Mutating a nanobody against a Bacillota xylosidase

The surface that the binder covers on xylan 1,4-beta-xylosidase from Bacillota is built from several strands, their adjoining loops and a stretch of helix. It mixes aromatic and aliphatic side chains with charged ones. The target chain used here may be just one domain of the enzyme.

Target sequence: MKKKVGKTVYDTAEMTEVKRVAHGVYGDPAGYEEVLYVTESGKYFLYGIGGETSPYPAEKLVSLAKAKAAAWEKENA

The binder is a nanobody of 115 residues, numbered sequentially rather than by an antibody scheme, with three variable loops called CDR1, CDR2 and CDR3.

Starting sequence: QLQLVESGGGLVQAGGSMRLSCAASRNIRYMTVGWHRQAPGKQRELVAKIFKERTDYADSVKGRFTISRDNTKNTVYLQMNSLKVEDTAVYYCAAATILMDEPYWGQGTQVTVSS

Every structure and outcome here comes from computational prediction, and nothing is measured in a laboratory. Each trial makes one mutation in the parent, the best design so far, and is judged against it. The starting design has no reliably predicted position on the target, so no contacts can be assigned to it.

Trial 1 makes Y30→F in the binder's CDR1, and the variant ranks worse. The ring stays and only its hydroxyl goes, but neither design is placed firmly enough to show what that group does.

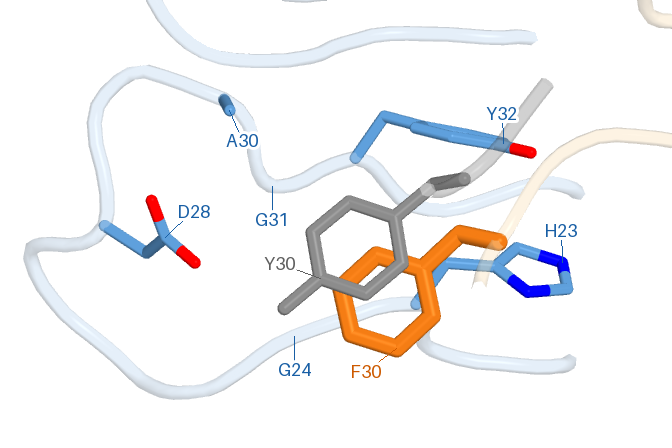
Y30→F beside target H23, A30 and Y32, with the old side chain gray, the new one orange and target residues blue. Dashes in these pictures mark polar contacts in a single prediction; some don't hold up in repeat predictions, and the text doesn't count them.

In trial 2, Y30→N gives a poorer predicted binder. A short polar amide replaces the aromatic ring, and the docking remains uncertain.

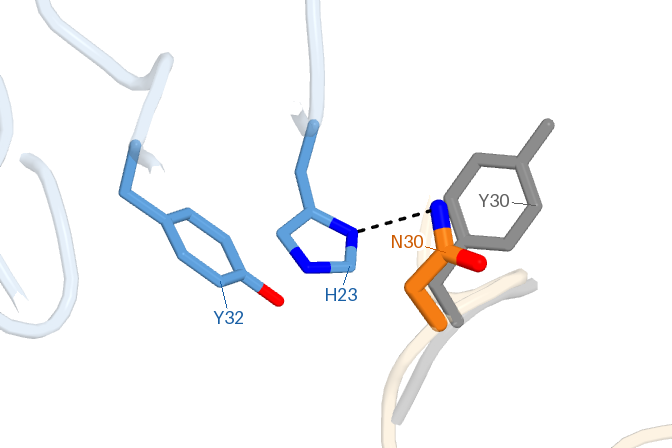
Y30→N with target H23 and Y32, the parent overlaid on the variant's pose.

Trial 3, L99→F in CDR3, is computed to be unfavorable. Phenylalanine is still hydrophobic but larger and flatter than leucine, and there are no dependable contacts to explain its cost.

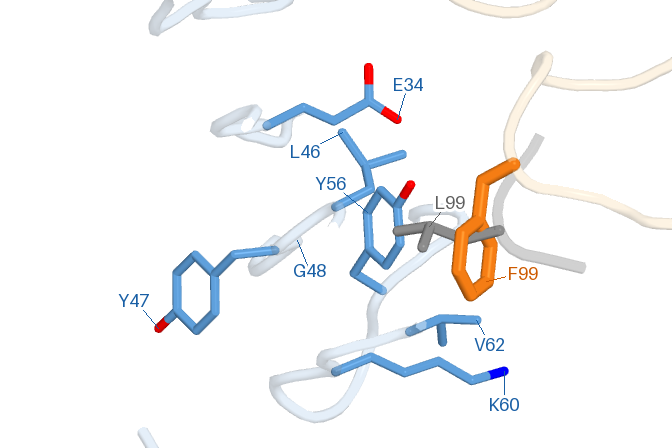
L99→F among target E34, L46, Y56 and V62.

Y30→V, in trial 4, is inferior by the score. A small branched hydrocarbon fails to settle the pose, just as the ring and the amide do, and CDR1 keeps its tyrosine.

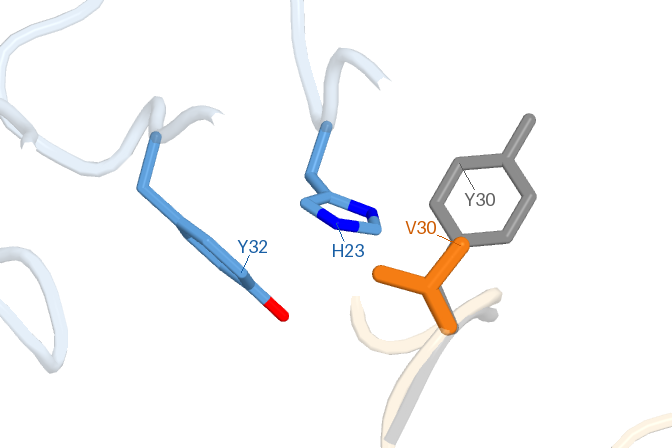
Y30→V in an overlay with target H23 and Y32.

Trial 5 puts K52→W into CDR2 and ranks worse. A flexible, positively charged side chain becomes a bulky neutral one, with no trustworthy interface to interpret.

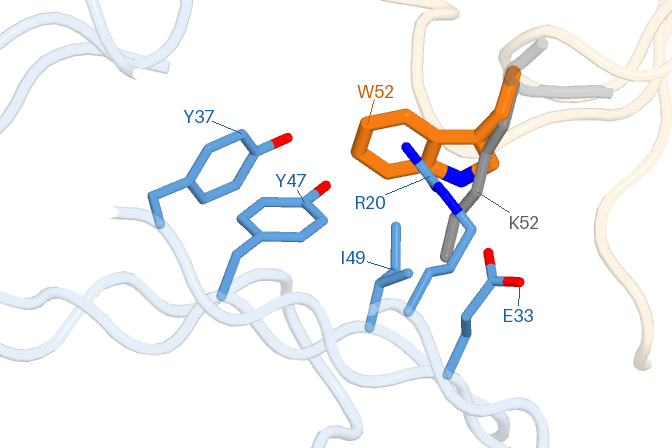
K52→W in an overlay with target R20, E33, Y37 and Y47.

With L99→I, trial 6 yields a poorer predicted binder. The mutation only moves the side chain's branch nearer the backbone, and the nanobody's placement stays unresolved.

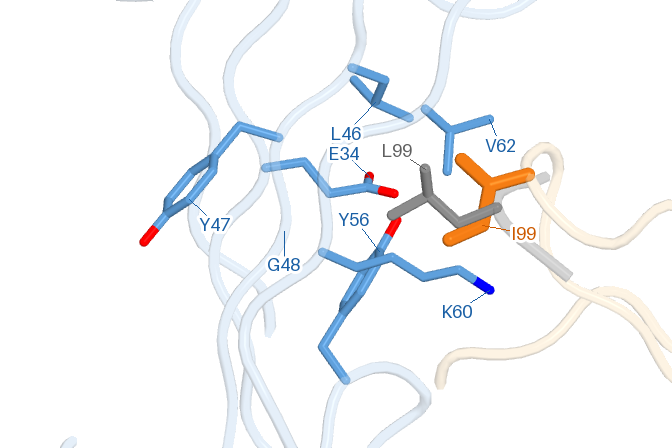
L99→I near target L46, Y47, Y56 and V62.

Trial 7 tests F51→R in CDR2, which is computed to be unfavorable. Arginine brings a positive charge in place of a nonpolar ring, but in so uncertain a complex no partner for it can be identified.

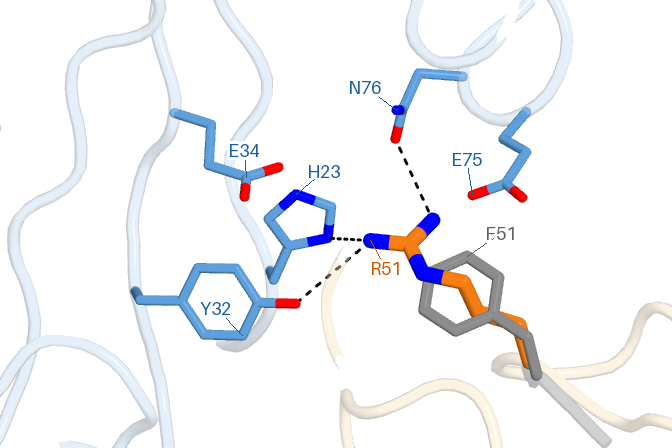
F51→R with target H23, Y32, E34, E75 and N76.

In trial 8, R54→Y ranks worse. This CDR2 exchange runs the other way, from charged to aromatic, and also leaves the docking in doubt.

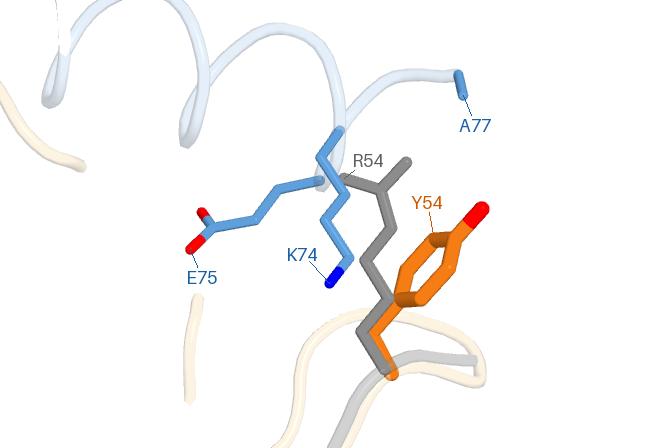
R54→Y in an overlay with target K74, E75 and A77.

L99→N makes the variant of trial 9 inferior by the score. Asparagine resembles leucine in outline but is polar, although without a settled pose the loss cannot be traced to any contact.

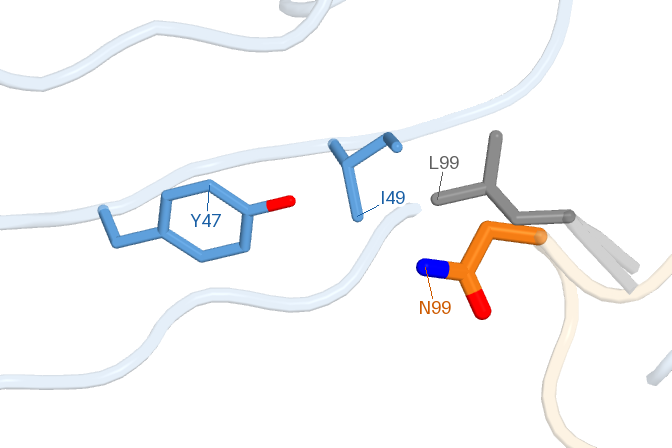
L99→N in an overlay with target Y47 and I49.

Trial 10, R54→F, produces a poorer predicted binder. Both aromatic replacements thus fall below arginine, for reasons the uncertain structures do not reveal.

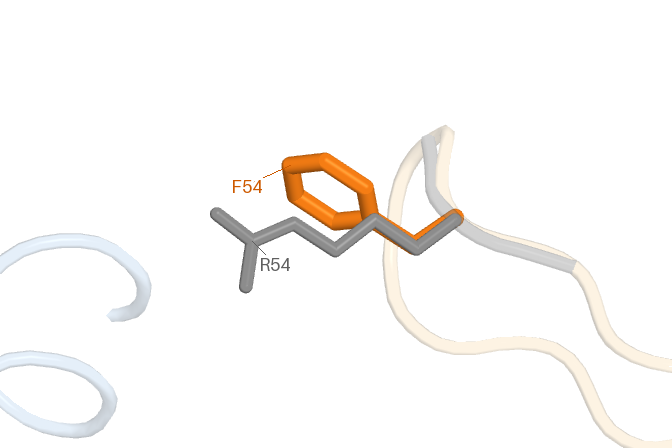
R54→F in an overlay, with no target residue near enough to draw.

Trial 11 makes I98→Y in CDR3 and ranks about level with the parent. The larger side chain is tolerated but brings no definite pose, so isoleucine stays.

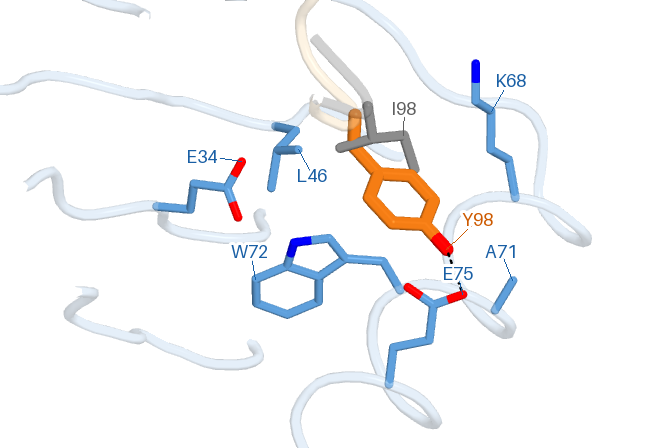
I98→Y among target L46, K68, W72 and E75.

In trial 12, T97→F is computed to be unfavorable. A large ring replaces a small hydroxyl-bearing side chain in CDR3, again without interpretable contacts. The starting design is still the parent.

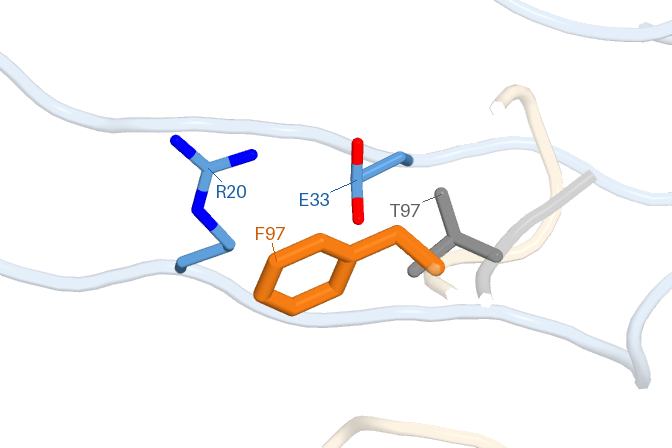
T97→F in an overlay with target R20 and E33.

Trial 13 makes R26→S in CDR1, and the variant ranks far better. The nanobody now takes a well-defined position, in which S26 rests against target A30 and forms a hydrogen bond to its backbone. A serine hydroxyl can make such a bond only at close range, so a plausible inference is that the short side chain lets CDR1 approach a target loop that the long arginine holds off. This variant becomes the parent.

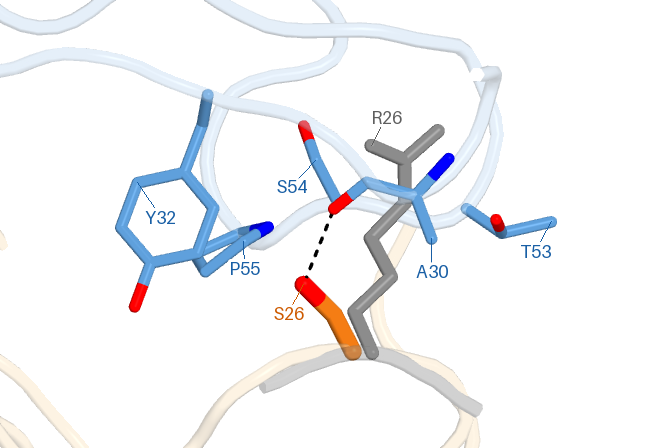
R26→S in an overlay with target A30, Y32, T53 and P55.

S26→Y, in trial 14, gives a far poorer predicted binder. The serine's hydrogen bond and packing with target A30 give way to a complex that can no longer be placed with confidence. Tyrosine also has a hydroxyl, but carries it at the end of a large ring. Taken with the arginine result, this suggests that the site has room only for a small residue, and S26 is kept.

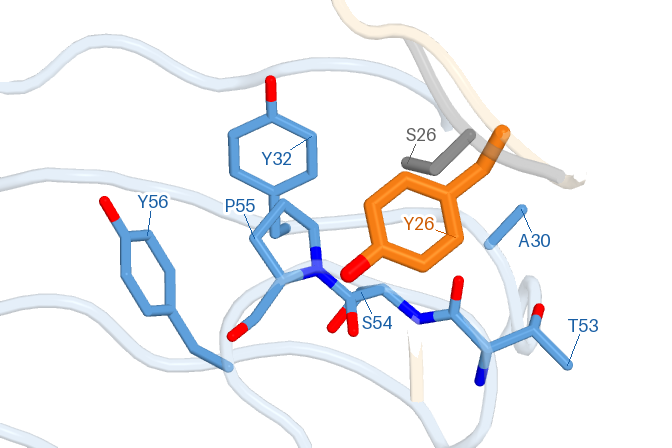
S26→Y overlaid on the parent's pose, with target A30, Y32, T53 and Y56.

Trial 15, L99→M, is far inferior by the score. In the parent, L99 nestles against target L46, Y56, V62 and E34, while its backbone forms a hydrogen bond to target K60. With methionine the defined pose is lost. Both side chains are nonpolar, so this largely hydrophobic patch probably selects for leucine's branched shape. The earlier losses with phenylalanine, isoleucine and asparagine agree, though they arise in a parent of uncertain placement. Leucine stays.

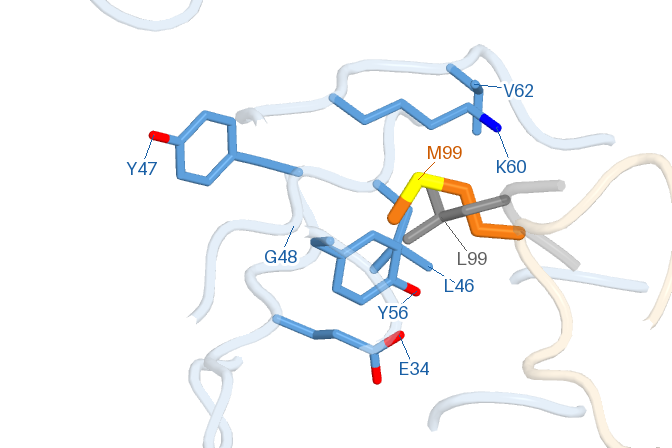
L99→M among target E34, L46, Y56, K60 and V62.

In trial 16, T97→A ranks far worse. The parent's T97 both lies against target Y56 and forms a hydrogen bond to it, whereas the alanine variant has no dependable docking. Alanine lacks threonine's hydroxyl and some of its bulk, so the trial cannot separate the value of the bond from that of the packing. Threonine is retained.

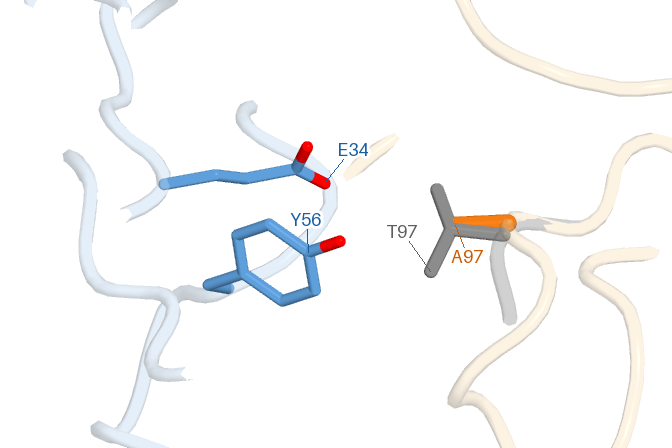
T97→A overlaid on the parent's pose, with target E34 and Y56.

Trial 17 tests F51→R in the present parent and gives a better predicted binder. F51 leans on E75 of the target's helix, and R51 forms a salt bridge with that same glutamate, a natural match for an acidic side chain. The gain comes despite two losses in CDR3: I98 no longer touches target W72, and the L99 backbone gives up its hydrogen bond to target K60.

The same mutation is unfavorable in trial 7, and the two parents differ only at position 26. Presumably arginine helps once S26 has established a pose that presents it to the glutamate, which shows why a rejected mutation can merit another trial in a new background. R51 is carried forward.

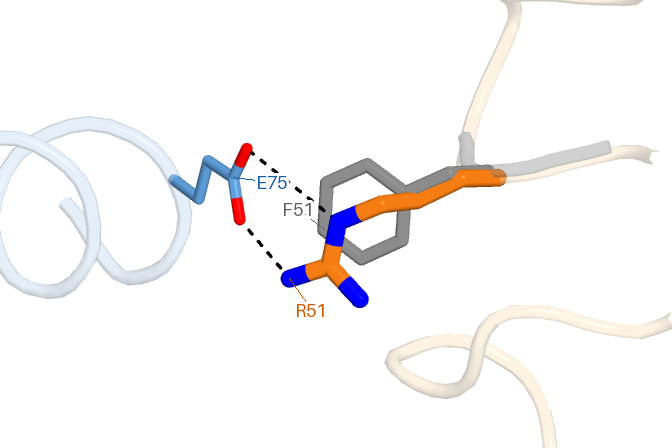
F51→R beside target E75.

With M100→I in CDR3, trial 18 leaves the ranking essentially unchanged. Methionine only grazes target Y56, and isoleucine sits against it more fully. The closer packing brings no clear benefit, suggesting that this position contributes little, and the parent keeps M100.

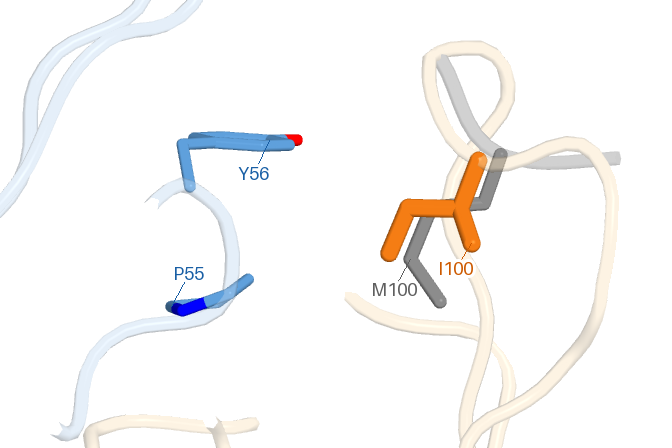
M100→I beside target P55 and Y56.

Trial 19, N27→I in CDR1, is computed to be favorable. Both residues form a hydrogen bond to target Y32 through their backbone, but isoleucine also packs against target H23, whose ring offers a surface for a nonpolar side chain. Elsewhere, the backbone of binder S25 gains a hydrogen bond to target T53, and binder I98 trades contact with target L46 for K68. The H23 contact is a likely source of the gain, although these shifts may share in it. I27 is kept.

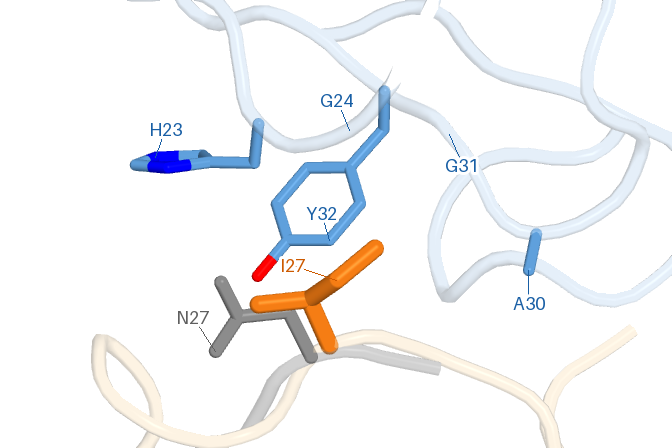
N27→I with target H23, G24, A30, G31 and Y32.

The best design overall combines R26→S, N27→I and F51→R. It ranks far better than the starting nanobody, and its interface is predicted with confidence.

Final sequence: QLQLVESGGGLVQAGGSMRLSCAASSIIRYMTVGWHRQAPGKQRELVAKIRKERTDYADSVKGRFTISRDNTKNTVYLQMNSLKVEDTAVYYCAAATILMDEPYWGQGTQVTVSS

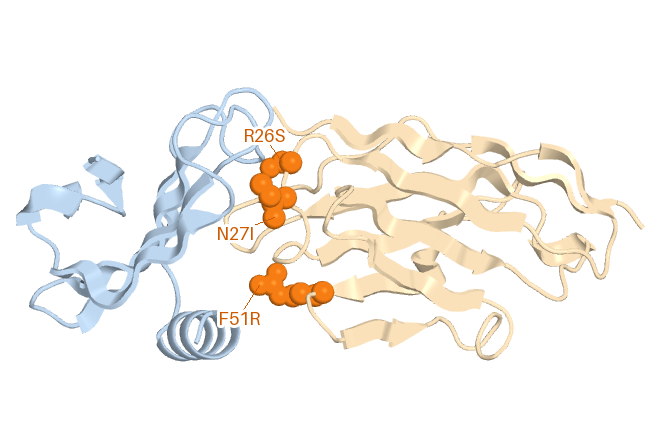
The whole final complex, with the target pale blue, the binder pale orange and the mutated side chains S26, I27 and R51 as orange spheres.

Against this target, the predictions favor a CDR1 that fits closely. Position 26 suits a small residue able to form a hydrogen bond to the backbone of target A30, and position 27 suits a branched hydrophobe against target H23, which binder Y30 also touches. In CDR2 they favor arginine at 51, paired with target E75, provided S26 is in place. The neighboring binder K52 bonds to the backbone of that glutamate.

In CDR3 they favor threonine at 97 for its hydrogen bond and packing with target Y56, and leucine at 99 for the patch formed by target E34, L46, Y47, Y56 and V62. Between them, I98 lies against target L64 and K68. Binder Q1, L2, S25, M31 and Y104 engage the target loop from E52 to P57 in the model, although no trial tests them.

The mutations most clearly to avoid, by these predictions, are a long or bulky side chain at 26, alanine at 97 and replacement of L99, even by another hydrophobe. The evidence for keeping binder Y30, K52 and R54 is weaker, because it comes only from designs whose position on the target is uncertain.